Side-chain substitutions in a minibinder against tubulin-specific chaperone A

The starting design is a 76-residue minibinder that lays its second helix against the helices of tubulin-specific chaperone A from Carpediemonas membranifera. All structures and outcomes described here are computed predictions, untested by experiment.

Target sequence: MEKQLKIKLGVVKRTTKDVYSYHKEVEEETAKLPSFTDEFKIKQQKESIAESKLMVRDSKKRLGTALAELKAMVSDNIAVETSEDGAEVKKAIKEAEEAIAME

Starting binder sequence: SRAERRELRRELREAIREFLALLRELFDVIARIAANAGDPDDDDDPPDGRQLYRAIFKLVRALQEVQYYVAKLARA

Predicted complex (target, then binder):
């Protein structure tokens, strides 16, 4: 039980971080695009932006699945709320939901 | 021109530096995958196939940029 909770929590935390990281990459790559005048560099940058956007979308899907699994585990075991892990789990859930809602 | 070739050499050096940094990143991802396979009980933060895919994607893009500047320098 506790080992599985740590695994699910870790997946949620890591995947939340991935969503923000990919989103930041999209922003940085998009900001650089106007600086290119060469056709080769423009094409290459557009491909990179598209790939980063796919990673944002994919990571949000994976986070949604991981979050549902974590919530189900917490719902099935009442003792988690009063443990040291309970506050950490609640924070991770809140941060994951914020990441999924991010535009 | 001389100024143009100097700028292209600067761009090429930077592209090579980026390529080598991304190659190092790829090796780090591979090393972590290998370490996880040798100790399957340690699943605290395992790398996944997306990290490997992205490292390869970035490396291929960086290689294309190096080749691009080499070609431009050869024509200049």
């Amino acid at each position: 039980m506790e080992k599985q909770l740590k695994i699910k929590l870790g997946v949620v935390k890591r995947t939340t971080k991935d969503v923000y990281s990919y989103h930041k990459e999209v922003e940085e790559e998009t900001a650089k695009l106007p600086s290119f005048t060469d056709e080769f560099k423009i094409k290459q940058q557009k491909e990179s932006i598209a790939e980063s956007k796919l990673m944002v979308r994919d990571s949000k899907k994976r986070l949604g699945t991981a979050l549902a699994e974590l919530k189900a585990m917490v719902s099935d075991n009442i003792a988690v709320e009063t443990s040291e892990d309970g506050a950490e789990v609640k924070k991770a859930i809140k941060e994951a939901e914020e990441a999924i809602a991010m535009e | 021109s001389r100024a143009e070739r100097r700028e292209l050499r600067r761009e090429l050096r930077e592209a090579i530096r980026e390529f080598l940094a991304l190659l190092r990143e790829l090796f780090d991802v591979i090393a972590r995958i290998a370490a996880n396979a040798g100790d399957p009980d340690d699943d605290d933060d395992p790398p996944d196939g997306r990290q490997l895919y992205r490292a390869i994607f970035k490396l291929v893009r960086a290689l294309q940029e190096v080749q691009y500047y080499v070609a431009k320098l050869a024509r200049a």

At one end of the interface, binder Asp45 and Asp48 form salt bridges with target Arg14, and Asp48 also reaches target Arg62. Binder Arg50 pairs with target Asp58 while lying against Arg62. In the middle, binder Arg54 rests on target Tyr22 and Met55 and pairs with Glu25 and Glu51, sharing Glu25 with binder Lys58. Binder Phe57 covers target Ser48 and Glu51, and binder Arg61 hydrogen-bonds to target Gln44 and Ser48. At the other end, binder Glu65, Tyr68 and Tyr69 meet a target patch formed by Asp38, Phe40 and Lys41.

Each variant carries substitutions in the binder and is compared with the baseline, the best design up to that point.

The predicted interaction between the target and the D45E/D48E variant is essentially unaffected. Both side chains keep their charge and grow by one methylene group. Binder Glu45 still pairs with target Arg14, whereas binder Glu48 has no lasting partner, suggesting that the salt bridges of position 48 contribute little. The baseline is retained.

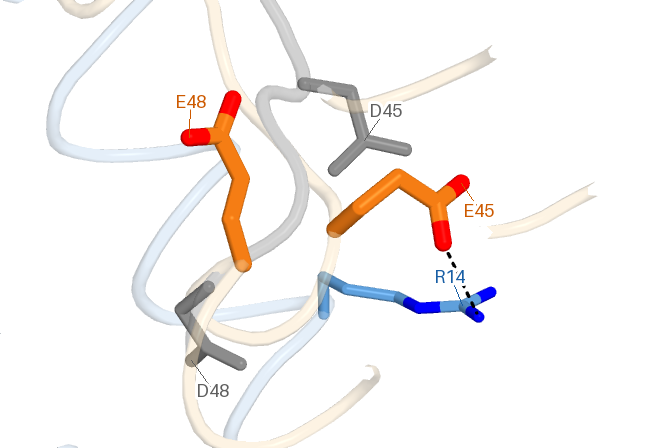
D45E/D48E beside target Arg14, with the old binder laid onto the new pose, old side chains in gray, new ones in orange and target residues in blue. Here and below, any dashes link polar atoms that lie close in one sampled model; the discussion ignores those that don't recur across predictions.

The R61Y/Y69K variant's predicted affinity decreases sharply, and it is discarded. The substitutions remove the arginine that bonds to target Gln44 and Ser48 and the tyrosine that bonds to target Lys41. A lysine facing Lys41 may be repelled, but the binder cannot be placed reliably, and neither substitution can be blamed alone.

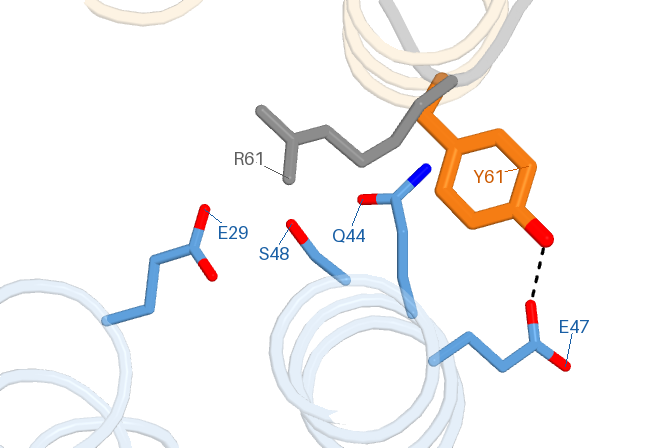
R61Y with target Glu29, Gln44, Glu47 and Ser48.

Against the baseline, Y53K/Q64M is predicted to be equivalent and is not kept. Binder Tyr53 only grazes target Glu51, and lysine there finds no regular partner. Binder Met64 brushes target Phe40 and Gln44 much as the glutamine does, so both positions appear peripheral in this pose.

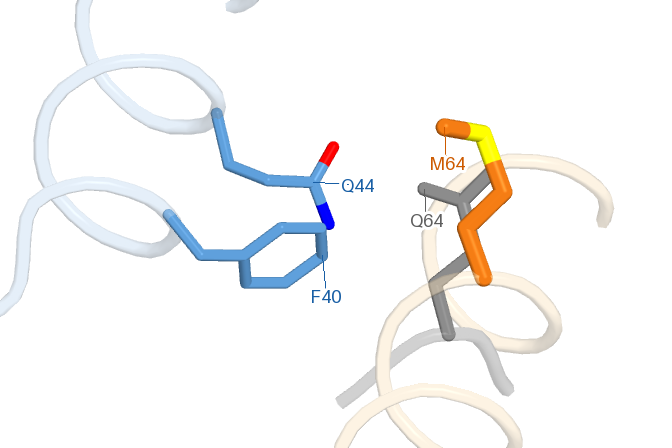
Q64M with target Phe40 and Gln44.

The modelled interaction with the D43Y variant is about the same. Binder Asp43 has no persistent contact, while the tyrosine lies against target Lys3 and Ile7. This added packing brings no evident benefit, and the aspartate stays.

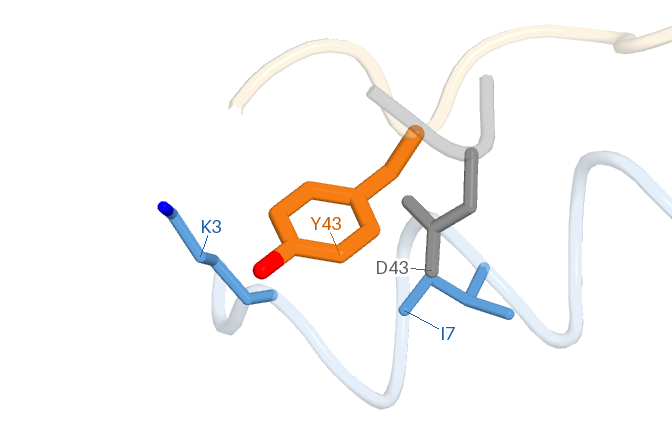
D43Y with target Lys3 and Ile7.

The P46L/Y68F variant's predicted affinity decreases, so the baseline stands. Binder Pro46 lightly touches target Arg14, while binder Tyr68 sits on target Asp38, Phe40 and Lys41 and hydrogen-bonds to Asp38. Phenylalanine lacks the hydroxyl for that bond, and replacing proline may alter the backbone. With the variant's position on the target uncertain, either explanation remains possible.

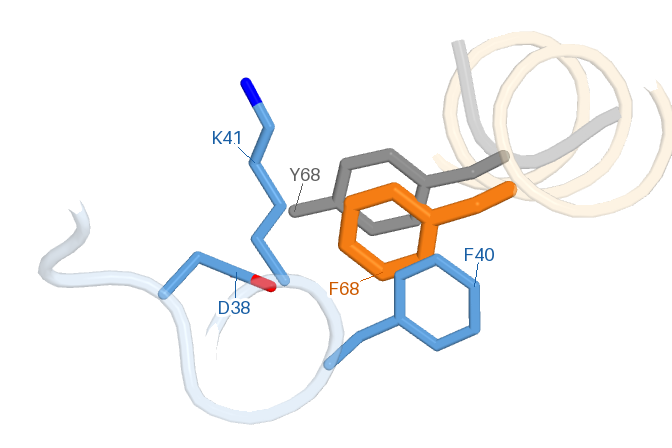
Y68F with target Asp38, Phe40 and Lys41.

Relative to the baseline, R50M is predicted to bind better. The arginine pairs with target Asp58 but also holds a positive charge close to target Arg62. Methionine instead lies against target Met55 and Asp58, and the gain plausibly comes from exchanging that repulsion for nonpolar packing. The pose also shifts: binder Gln64 settles on target Phe40, binder Arg54 leaves target Tyr22, and binder Asp48 approaches the like-charged target Asp58. R50M is carried forward.

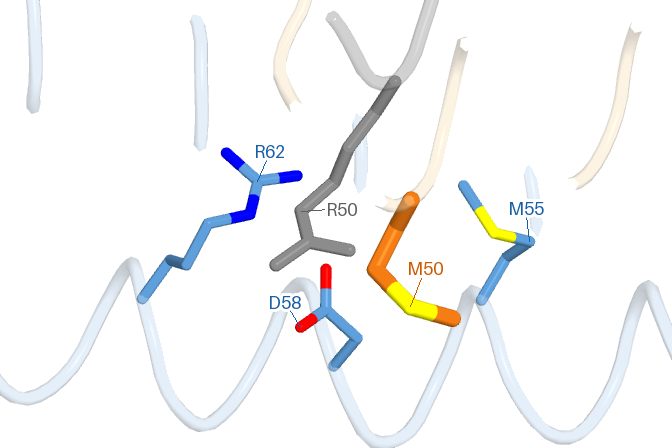
R50M with target Met55, Asp58 and Arg62.

The predicted interaction between the target and the E65A/Y69W variant benefits. Binder Ala65 stays against target Phe40 but gives up the glutamate's salt bridge to target Lys41. Binder Trp69 presses on that lysine, which the tyrosine only skims in the baseline. Meanwhile binder Glu11, on the first helix, takes over the pairing with Lys41, and target Asp38 gains packing from binder Tyr68 and a salt bridge from binder Lys72. Although binder Gln64 comes off Phe40, the patch seems better enclosed. Both substitutions enter the baseline, their separate contributions unknown.

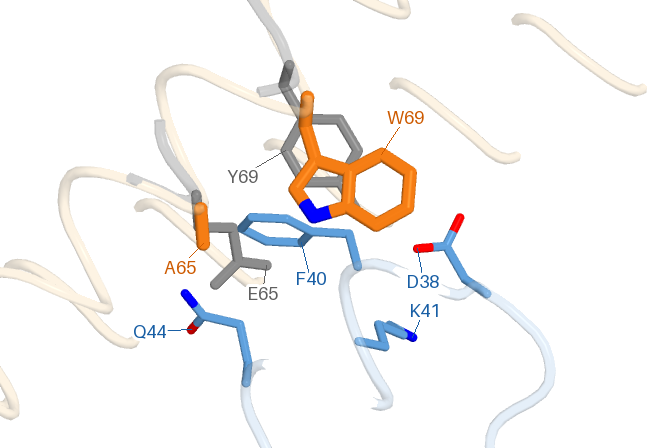
E65A/Y69W with target Asp38, Phe40, Lys41 and Gln44.

The E11I/Y68I variant's computed affinity falls steeply, and it is set aside. Isoleucine can reproduce neither the salt bridge from binder Glu11 to target Lys41 nor the hydrogen bond from binder Tyr68 to target Asp38, and it offers no ring to target Phe40. These losses together may undo this end of the interface, although no dependable pose is available to confirm it.

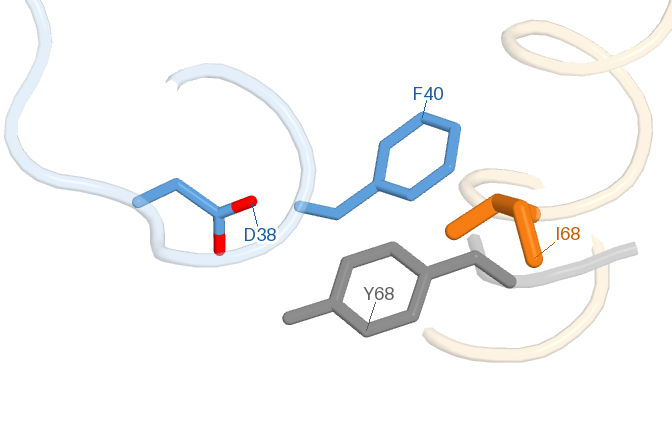
Y68I with target Asp38 and Phe40.

Compared with the baseline, R54K/K72W is predicted to be worse and is not adopted. Binder Lys54 preserves the arginine's contacts with target Glu25 and Met55 but lacks its hydrogen bond to target Ser52. Binder Trp72 forfeits the salt bridge to target Asp38 without a stable replacement. Elsewhere, binder Asp45 leaves target Arg14, binder Asp48 moves from near target Asp58 to near target Asp18, and binder Phe57 gains packing on target Glu51. The lost polar contacts probably explain the decline.

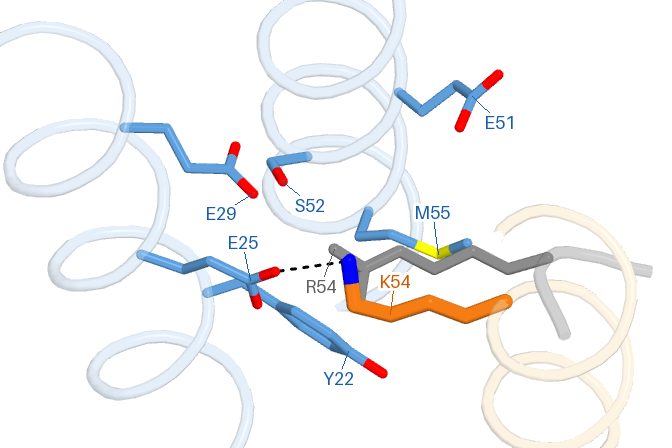
R54K with target Tyr22, Glu25, Glu29, Glu51, Ser52 and Met55.

The modelled interaction with the P46Q/P47R variant improves. The prolines hardly engage the target, whereas binder Gln46 rests on target Arg62, and binder Arg47 lies along target Arg14 and Arg62 and pairs with Asp18. Binder Asp41, in the loop, now meets target Ile7 and pairs with Lys8, and binder Asp43 reaches target Val11. Binder Asp45 loses its hold on Arg14, while binder Asp48 no longer sits near target Asp58. The broader contact apparently outweighs the cost of placing an arginine beside Arg14, and both substitutions join the baseline.

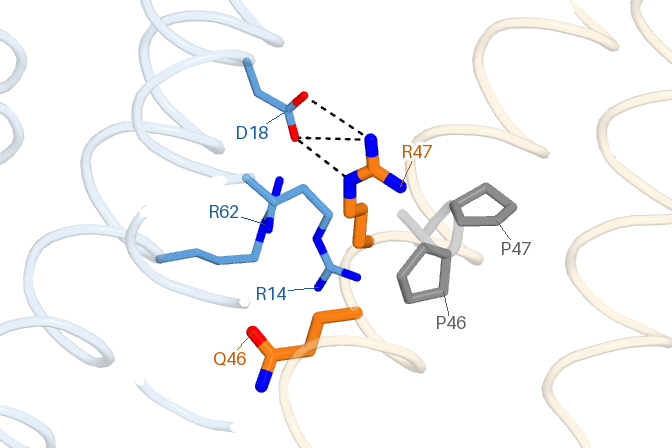
P46Q/P47R with target Arg14, Asp18 and Arg62, the old binder laid onto the new pose.

The Q64E variant's predicted affinity is maintained. A hydrogen bond to target Gln44 gives way to a negative charge near target Glu47. The exchange looks unfavorable, and the contacts do not explain why it is tolerated. The baseline keeps its glutamine.

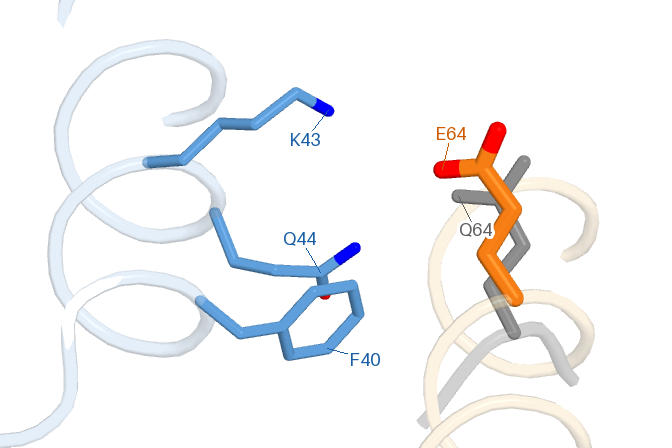
Q64E with target Phe40, Lys43 and Gln44.

Set against the baseline, Q64E/Y68H is computed to be equivalent and is not carried forward. Binder Glu64, still near target Glu47, here contacts target Phe40 and pairs with target Lys43. Binder His68 remains on Phe40, but both it and binder Trp69 lose target Asp38, and binder Asp41 releases target Ile7 and Lys8. The tyrosine's hydrogen bond thus seems dispensable here, perhaps because a ring remains and Glu64 compensates.

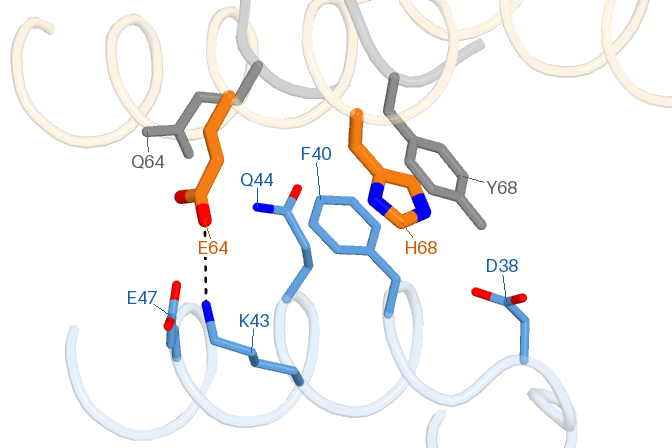
Q64E/Y68H with target Asp38, Phe40, Lys43, Gln44 and Glu47.

The predicted interaction with the Y53F variant is largely unaffected. The tyrosine makes only glancing contact with target Glu51 and Leu54, and phenylalanine with Leu54 alone. As with the earlier lysine, position 53 appears to matter little, and the baseline is unchanged.

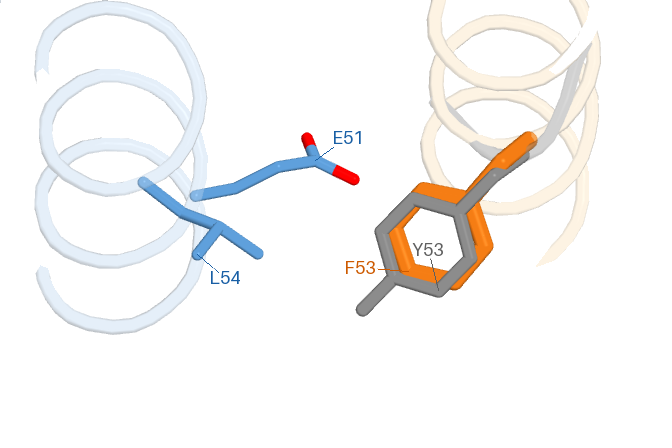
Y53F with target Glu51 and Leu54.

The D44G/R47E variant's expected affinity decreases, and it is dropped. Glycine removes the salt bridge from binder Asp44 to target Arg14 and may loosen the helix. Binder Glu47 pairs with Arg14 but brings a like charge to target Asp18, the arginine's former partner. Salt bridges from binder Asp41 to target Lys8 and from binder Asp43 to target Arg62 also disappear. The placement of charges seems important here, though the substitutions' effects cannot be separated.

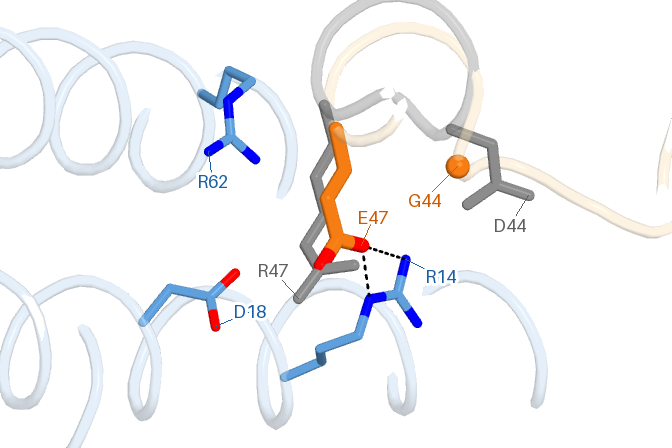
D44G/R47E with target Arg14, Asp18 and Arg62.

Relative to the baseline, F57A is predicted to be about equal and is not retained. By this stage binder Phe57 merely brushes target Glu51, as does alanine. The ring therefore seems to add little, although binder Trp69 slips off target Asp38 in this variant.

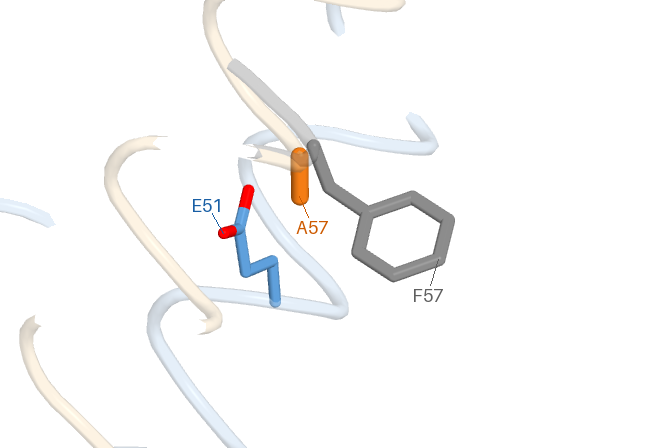
F57A with target Glu51.

The computed interaction with the K58Q variant is much the same. Binder Lys58 no longer has its starting salt bridge to target Glu25, and either side chain only grazes target Glu51. Binder Asp41 loses target Ile7 and Lys8 without evident cost. The lysine remains in the baseline.

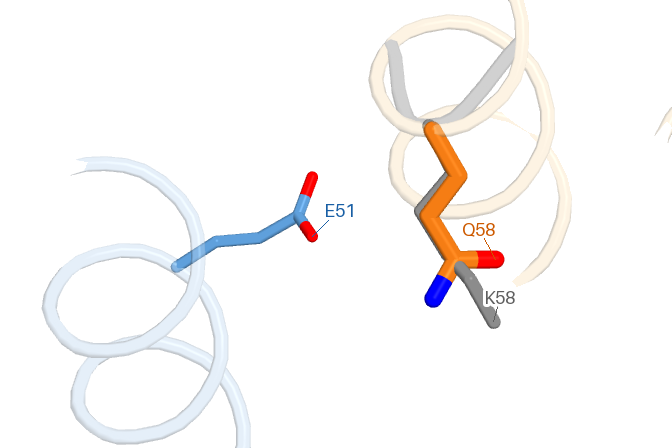
K58Q with target Glu51.

The M50Y/R61Y variant's predicted affinity decreases, leaving the baseline in place. Binder Tyr50 contacts target Met55 and hydrogen-bonds to target Asp58 but lacks the methionine's packing on target Leu54. Binder Tyr61 keeps the backbone hydrogen bond with target Gln44 and bonds to target Glu47, yet loses the arginine's salt bridge to target Glu51. Binder Phe57 gains packing on Glu51, while binder Asp41 and Asp43 lose their salt bridges. Both variants containing R61Y fare worse, which suggests a preference for arginine, but neither tests it alone.

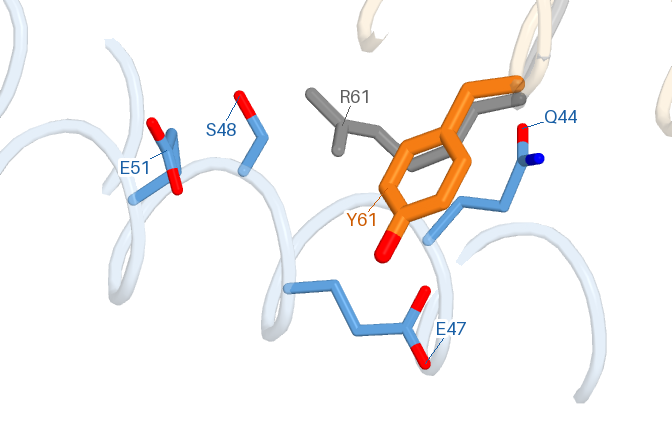
R61Y with target Gln44, Glu47, Ser48 and Glu51.

The best design overall is R50M/E65A/Y69W/P46Q/P47R. It is predicted to bind far better than the starting design, and its interface is modelled with confidence.

Final binder sequence: SRAERRELRRELREAIREFLALLRELFDVIARIAANAGDPDDDDDQRDGMQLYRAIFKLVRALQAVQYWVAKLARA

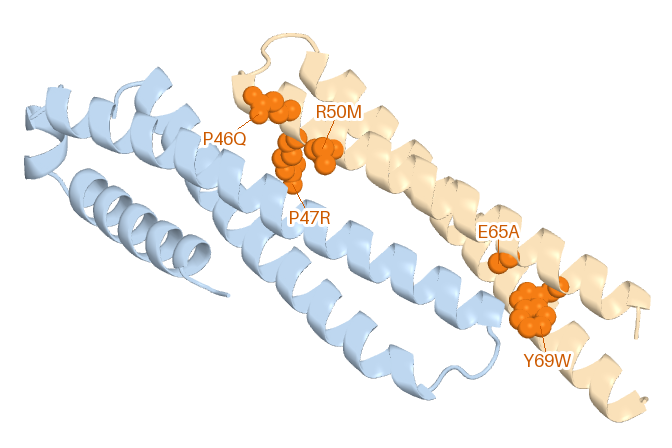
The final complex, with the target in pale blue, the binder in pale orange and side chains that differ from the start as orange spheres.

The predictions favor a binder that engages three regions of this target. Around target Arg14, Asp18 and Arg62, they favor mixed charges, with binder Asp43 and Asp44 serving the arginines, Gln46 packing alongside and Arg47 reaching Asp18. In the middle, the only gain traced to a single substitution supports an uncharged, flexible methionine at binder position 50, against target Leu54, Met55 and Asp58. Binder arginines at 54 and 61 appear to suit target Glu25 and Glu51. Around target Asp38, Phe40 and Lys41, the favored binder combines a small residue at 65 with aromatic rings at 68 and 69, flanked by the complementary charges of Glu11 and Lys72.

Binder positions 53, 57, 58 and 64 tolerate the substitutions tried. The predictions argue against arginine at 50 and, on the evidence of paired substitutions only, against keeping prolines at 46 and 47, placing an acid at 47 with glycine at 44, using lysine at 54 or 69 or tyrosine at 61, replacing Tyr68 with a wholly nonpolar residue, or exchanging the charges at 11 and 72 for hydrophobic side chains.